# Designing a minibinder against a Paracoccus DUF222 domain-containing protein

Target sequence, a DUF222 domain-containing protein from Paracoccus (possibly a single domain of it): MSVHDEAILRMLAQMDARQARIEAMLAQVIGGGKASVEHDLVQQVADLTAGEWFAARELWATIGEMRTAAEATGEPVPDIAQAFDDLGLASTKSLGRWLAVQDPAVVQRTEKTRDGLLWRVVTLAG

Starting binder sequence: MTAREKLARLKEEERQAEEEFLREFYAAGGLGSPEGKRIYFRYFIKKARLQRRIAKYERLIAA

Here is the predicted structure of the unmutated complex.
Amino acid sequence: MSVHDEAILRMLAQMDARQARIEAMLAQVIGGGKASVEHDLVQQVADLTAGEWFAARELWATIGEMRTAAEATGEPVPDIAQAFDDLGLASTKSLGRWLAVQDPAVVQRTEKTRDGLLWRVVTLAG
Amino acid sequence: MTAREKLARLKEEERQAEEEFLREFYAAGGLGSPEGKRIYFRYFIKKARLQRRIAKYERLIAA
């Protein structure tokens, strides 16, 4: 085995270790970014709904219509729709579960109504 | 109020809601503004709930 072979293997090991550290740092940033995205999404929903009571399907459908409208006019995807994607909220069901795990003082719910289970988002900063 | 009368009233509410929405939405700057987004959300929910009630009475009349 040549001296060059040993140097190459050592360099690759160093690159691999550096890559692992970078991946670990990115995982922390992404994890912290998810918490910030979650906080921002709660605020964005509060801003959009403006204290109105809504069913999860109604919010889901509204976001879908906003995406469609943006595509039709060549506008960027709305921030709230991007936040849904970032958090993996891909259905009415997953959105409902996400609403249910939020702080009940911020994301309030009713008993079942004619329009289903209703939600209201109220921020404490407000 | 009969089912036919209720249906007619709901259809008129839908027409009026759309007319008001179009006026307010474009005046607010459409989806490009936060107010436009709020107006859109309120209208979309109102429209969906009206359309569900309209469908209910259309079924009752057809039965």
């Amino acid at each position: 085995m040549s001296v060059h072979d040993e140097a190459i293997l050592r360099m690759l090991a160093q690159m691999d270790a550096r890559q692992a550290r970078i991946e670990a740092m990115l995982a922390q940033v992404i994890g912290g970014g998810k918490a910030s995205v979650e906080h921002d999404l709660v605020q964005q929903v509060a801003d959009l709904t403006a204290g109105e009571w809504f069913a999860a399907r109604e919010l889901w459908a509204t976001i879908g219509e906003m995406r469609t409208a943006a595509e039709a006019t060549g506008e960027p995807v709305p921030d709230i729709a991007q936040a849904f994607d970032d958090l993996g909220l891909a259905s009415t069901k997953s959105l409902g579960r996400w609403l249910a795990v939020q702080d009940p003082a911020v994301v309030q719910r009713t008993e079942k109504t004619r329009d289903g289970l209703l939600w209201r988002v109220v921020t404490l900063a407000g | 109020m009969t089912a036919r009368e209720k249906l007619a009233r709901l259809k008129e509410e839908e027409r009026q809601a759309e007319e008001e929405f179009l006026r307010e939405f474009y005046a607010a700057g459409g989806l490009g503004s936060p107010e436009g987004k709020r107006i859109y959300f309120r209208y979309f929910i109102k429209k969906a709930r009206l359309q569900r009630r309209i469908a209910k009475y259309e079924r009752l009349i057809a039965a």

All structures and binding effects here are model predictions, and experiments might show something different.

## Along the binder's second helix

The first step was F44Y, at a phenylalanine in the binder's second helix that rested against the target's Ala61, Thr62 and Glu65. As a result of the edit, predicted affinity held roughly steady. Tyrosine kept the contacts with Ala61 and Glu65 but lost Thr62. The ring was probably the useful part, and the added hydroxyl offered no evident benefit, so Phe44 stayed.

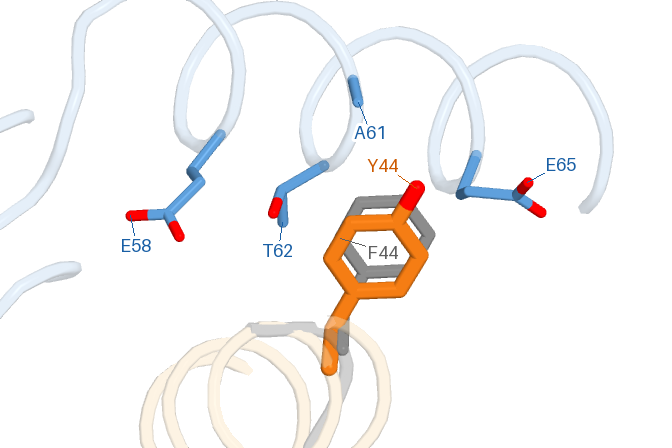
F44Y beside the target's Glu58, Ala61, Thr62 and Glu65, with the old side chain in gray, the new one in orange and target residues in blue. Only one of the repeated predictions is pictured each time, with dashes for its possible hydrogen bonds; only those that persist from model to model count as bonds in the text.

The next edit, R49K, replaced a binder arginine that formed salt bridges with the target's Glu58 and Asp115 and also lay against the latter. After this edit, the binder showed a loss in predicted affinity relative to the parent sequence, the best design so far, and the edit was discarded. Lysine could not be placed with confidence. It retained the positive charge, so the loss suggested a need for arginine's longer reach and its flat guanidinium group, which can donate hydrogen bonds in several directions.

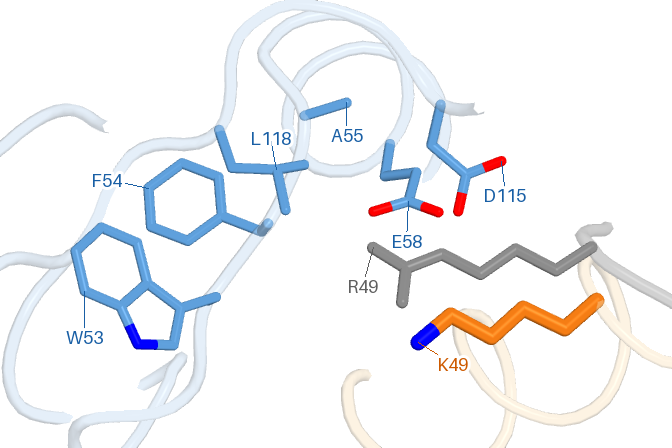
R49K with the target's Trp53, Phe54, Ala55, Glu58, Asp115 and Leu118.

K37Q changed a lysine earlier in the same helix that touched the target's Met66. Versus the parent sequence, the variant was predicted to bind better, and Gln37 was carried forward. Glutamine still touched Met66, while the binder's Arg38 lost its contact with the target's Ala50. These contacts did not explain the gain, although a neutral amide may have been easier than a charge to accommodate beside methionine.

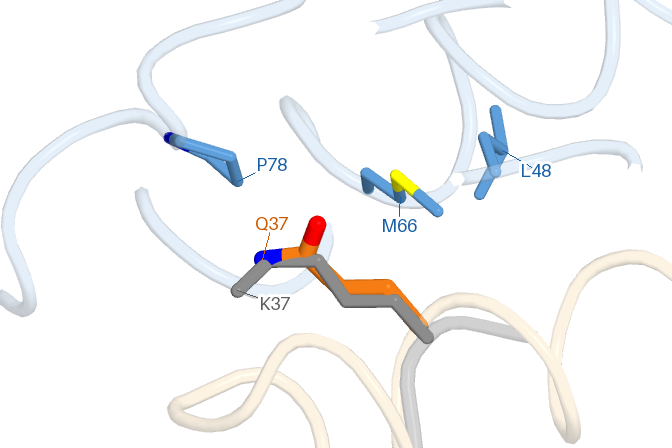
K37Q with the target's Leu48, Met66 and Pro78.

F41H altered the binder's Phe41, which nestled among the target's Leu48, Thr49, Phe54, Leu59 and Thr62. The computed result: binding deteriorated sharply versus the parent sequence, which was retained. No reliable position emerged for the histidine. Its smaller, polar ring was probably a poor substitute in this largely nonpolar site, where burying nitrogen atoms without hydrogen-bond partners would be costly.

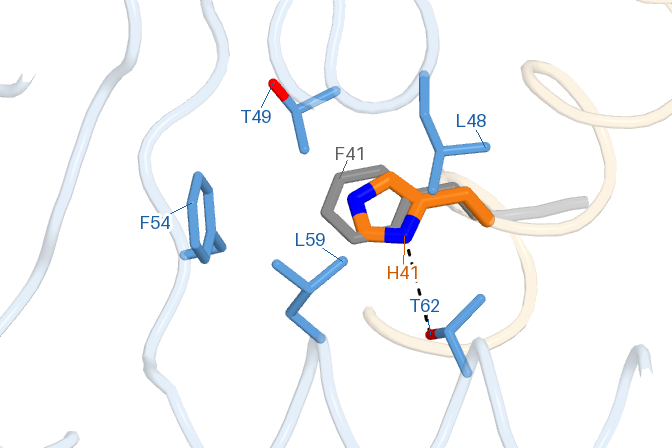
F41H with the target's Leu48, Thr49, Phe54, Leu59 and Thr62.

R38Q replaced a binder arginine that lay against the target's Asp47 and Leu48. Predicted affinity was about the same as a result, and the edit was not adopted. Glutamine kept the Leu48 contact and made a hydrogen bond to the backbone of Asp47. One polar arrangement appeared to substitute for another, implying that the positive charge was dispensable here.

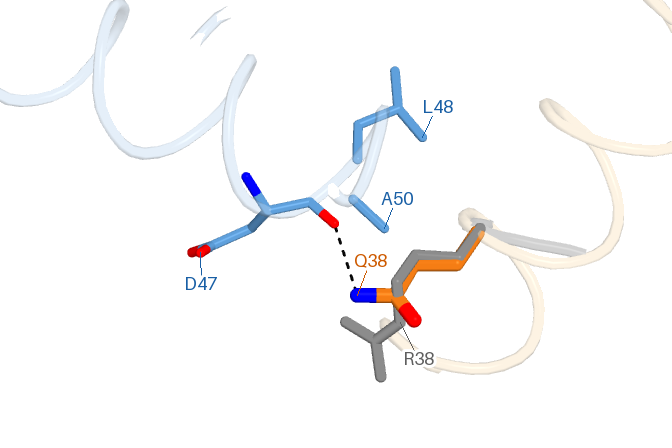
R38Q with the target's Asp47, Leu48 and Ala50.

## The first helix and binder positions 41 and 49

E14L moved to the binder's first helix, where Glu14 had no persistent contact with the target. After the edit, the binder showed parity in predicted affinity with the parent sequence, so glutamate remained. Leucine did not engage the target either, which likely explained the indifference. Elsewhere, a salt bridge between the binder's Arg52 and the target's Glu58 disappeared without apparent cost.

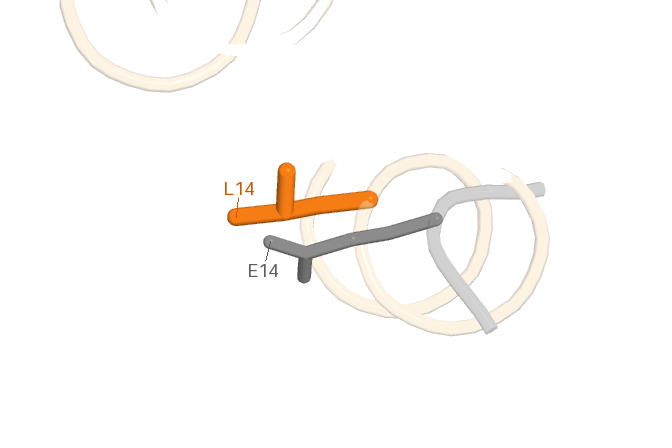
E14L, with no target residue near enough to be drawn.

F41Q returned to the binder phenylalanine surrounded by the target's Leu48, Thr49, Phe54, Leu59 and Thr62. Versus the parent sequence, this variant was predicted to bind far worse and was set aside. Glutamine, like histidine, had no dependable placement. Both substitutions reduced bulk and added polarity, so together they suggested that the site favored a large hydrophobic side chain, without separating the two requirements.

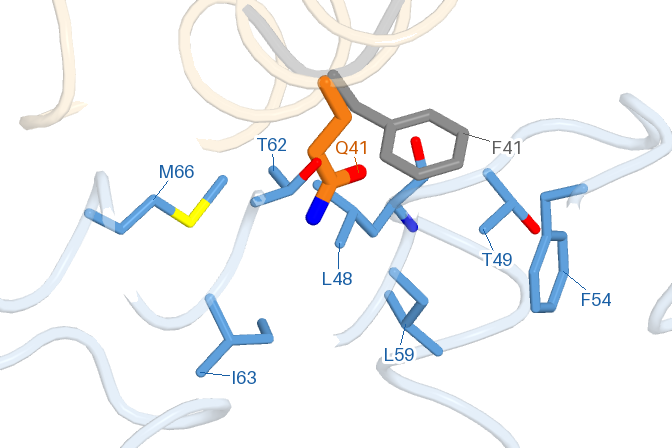
F41Q, overlaid on the earlier design's pose, with the target's Leu48, Thr49, Phe54, Leu59, Thr62, Ile63 and Met66.

R49Y put an aromatic residue in place of the binder arginine that paired with the target's Glu58 and Asp115. In the prediction, binding deteriorated, and the parent sequence stood. The tyrosine's position was uncertain. Although large and able to form a hydrogen bond, it carried no positive charge and presumably could not replace the salt bridges.

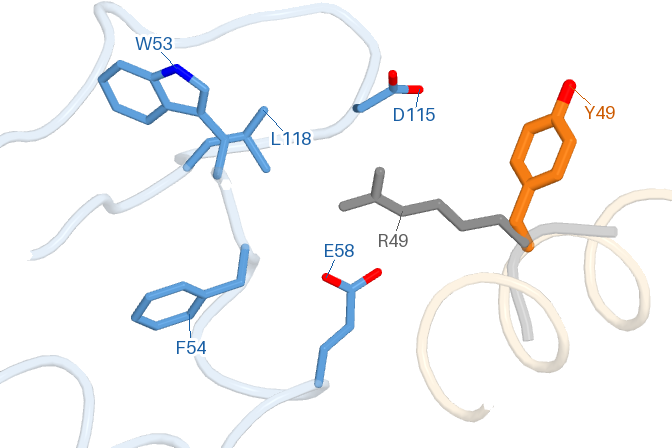
R49Y with the target's Trp53, Phe54, Glu58, Asp115 and Leu118.

R49I exchanged that same arginine, the partner of the target's Glu58 and Asp115, for a branched hydrocarbon. As a result, predicted affinity fell steeply, and Arg49 again stayed. Isoleucine could not be positioned reliably either. It lacked charge, reach and side-chain hydrogen bonding, which may explain why it fared worse than lysine or tyrosine, each of which kept some of those properties.

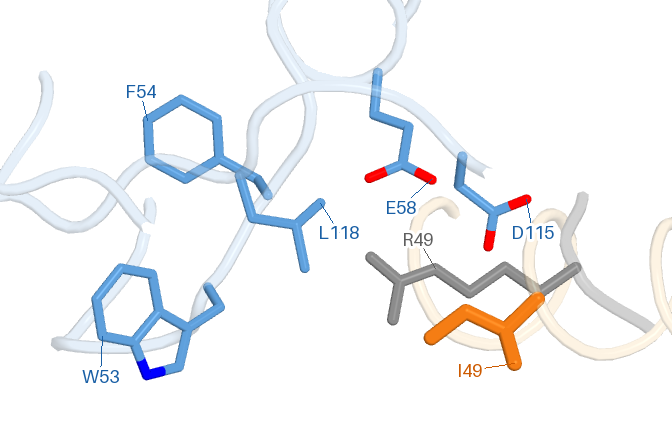
R49I with the target's Trp53, Phe54, Glu58, Asp115 and Leu118.

## Around the target's Glu58, Thr62 and Arg114

I45V removed one carbon from the binder's Ile45, which in the parent sequence leaned on the target's Glu58. After this edit, the binder showed a gain in predicted affinity, and Val45 joined Gln37 in the parent sequence. Valine touched the same glutamate, so the contacts left the gain unexplained. Possibly the smaller side chain fitted more comfortably between the binder's Phe41 and Arg49, each a helical turn away.

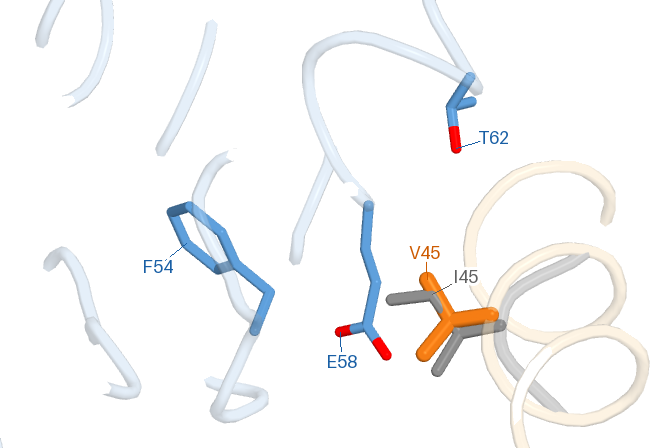
I45V with the target's Phe54, Glu58 and Thr62.

R53D reversed the charge of a binder arginine that sat close to the target's likewise positive Arg114. The variant was predicted to bind about as well as the parent sequence and was not kept. Aspartate did form a salt bridge with Arg114. However, the binder's Arg52 now lay near that same positive charge, and its Arg49 lost a hydrogen bond to the backbone of the target's Trp53. These changes may have offset the new pairing.

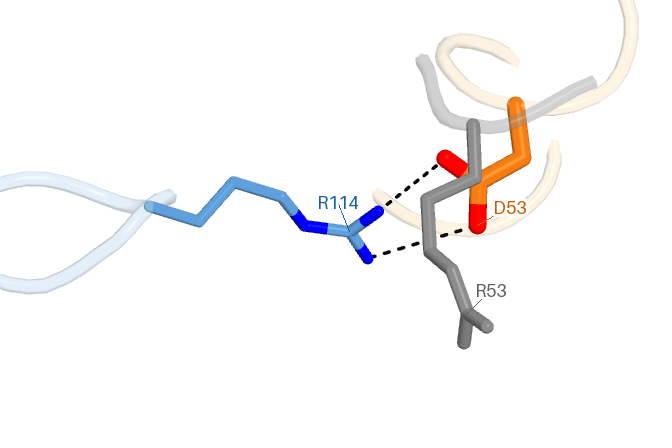
R53D with the target's Arg114.

Y40F removed the hydroxyl from the binder's Tyr40, whose side chain lay across the target's Thr62, Glu65 and Met66. The modelled outcome: binding improved over the parent sequence, and Phe40 was carried forward. Phenylalanine preserved those contacts and also touched the target's Ala69. A wholly nonpolar ring probably suited the methionine and alanine surface of this target helix better.

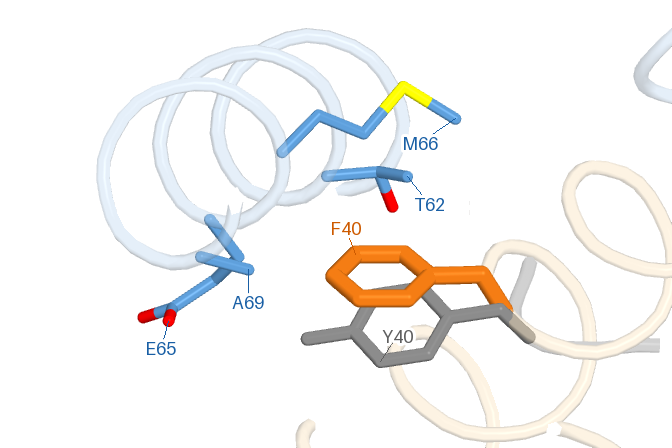
Y40F with the target's Thr62, Glu65, Met66 and Ala69.

R52H replaced a binder arginine that formed salt bridges with the target's Glu58 and Asp115 but also sat near its positively charged Arg57. Predicted affinity held about level as a result, and Arg52 remained. Histidine made no lasting target contact, and the binder's Arg49 no longer packed against Glu58. Attraction and repulsion may have nearly cancelled at position 52, a reminder that salt bridges to the same partners need not be equally valuable.

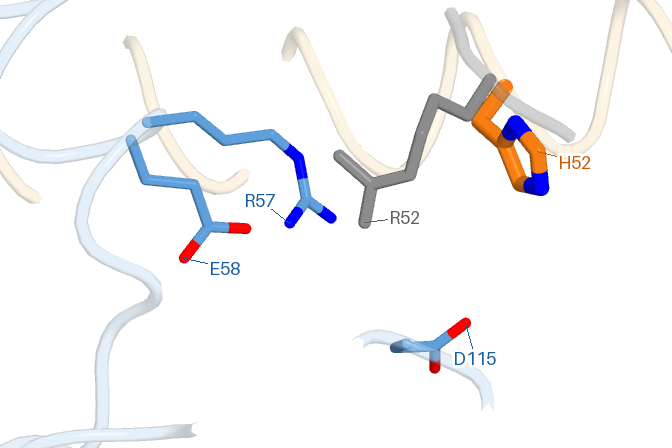
R52H with the target's Arg57, Glu58 and Asp115.

## Binder position 27 and the far end of the second helix

One step combined A27P, in the binder's first helix, with A48L, in its second. Neither alanine had a steady contact with the target. After the two edits, the binder showed a gain in predicted affinity over the parent sequence, and both were kept. Pro27 remained clear of the target, whereas the binder's new Leu48 reached the target's Glu58, and its Phe40 lost the Ala69 contact. Leucine may have added useful packing, or proline may have influenced the end of the first helix. Neither edit was tried alone, so the credit could not be assigned.

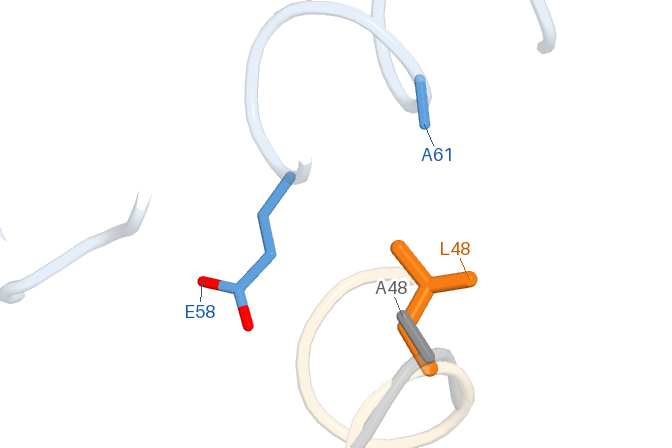
A48L with the target's Glu58 and Ala61.

Another step paired R49E with R52P. The binder's Arg49 had packed against and formed salt bridges with the target's Glu58 and Asp115, besides hydrogen bonding to the backbone of Trp53. Its Arg52 had paired with the target's Asp115 while lying near Arg57. Versus the parent sequence, the double variant was predicted to bind far worse and was discarded. Neither new residue held a target contact. Glutamate likely faced repulsion from the acidic site, and proline may have distorted the helix, but their separate effects were unknown.

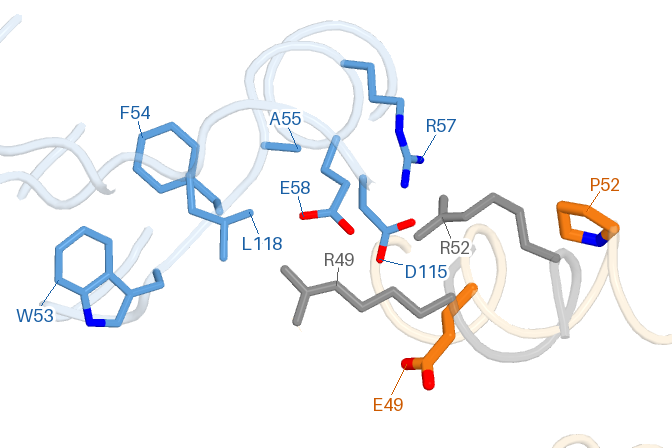
R49E and R52P with the target's Trp53, Phe54, Ala55, Arg57, Glu58, Asp115 and Leu118.

L48F enlarged the binder's Leu48, which touched the target's Glu58. The prediction: binding held roughly steady versus the parent sequence, and leucine stayed. The new ring reached the target's Ala61 and Thr62 as well as Glu58, and the binder's Phe40 regained Ala69. Meanwhile, the binder's Phe44 lost Ala61 and Thr62. The larger residue appeared mostly to take over surface that its neighbor had already covered.

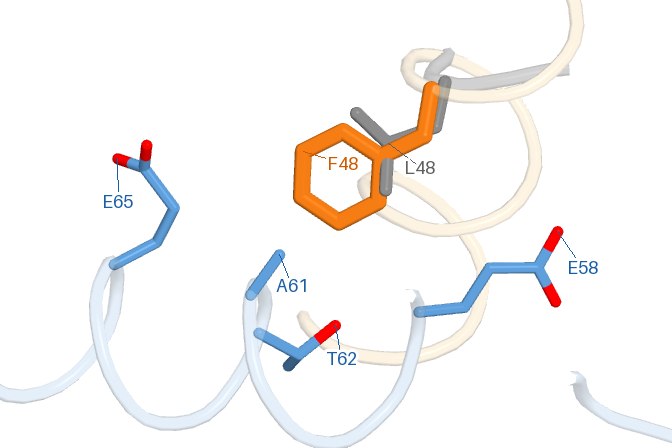
L48F with the target's Glu58, Ala61, Thr62 and Glu65.

## What the target wants from a binder

The best design carried A27P, K37Q, Y40F, I45V and A48L. It was predicted to bind far better than the starting design, with a confidently modelled interface.

Final binder sequence: MTAREKLARLKEEERQAEEEFLREFYPAGGLGSPEGQRIFFRYFVKKLRLQRRIAKYERLIAA

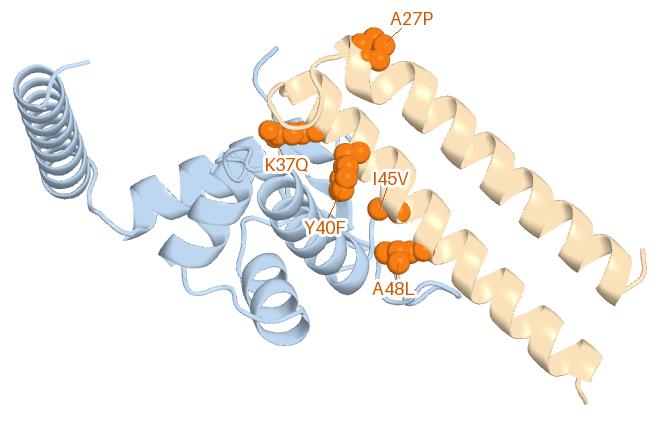
The whole final complex, with the target in pale blue, the binder in pale orange and side chains that differ from the start as orange spheres.

The predictions favored a binder helix with a nonpolar face anchored at positions 41 and 49. Phe41 supplied a large hydrophobic ring to the site formed by the target's Leu48, Thr49, Phe54, Leu59 and Thr62. Arg49 supplied a long, positive side chain to the target's Glu58, Asp115 and Trp53 backbone, and even lysine fell short there.

Around these anchors, the predictions favored neutral glutamine at binder position 37, beside the target's Met66 and Pro78, and phenylalanine at 40, against its Thr62, Glu65 and Met66. Either phenylalanine or tyrosine served at 44. Compact valine was preferred at 45, and leucine at 48, gained together with Pro27, did as well as phenylalanine. Binder positions 14, 38, 52 and 53 each tolerated the single substitution tried.

The changes to avoid, according to the predictions, were smaller polar residues at binder position 41 and replacement of Arg49, including its charge reversal alongside a proline at 52. An extra salt bridge or a larger ring brought no predicted benefit when neighboring residues gave up contacts in exchange.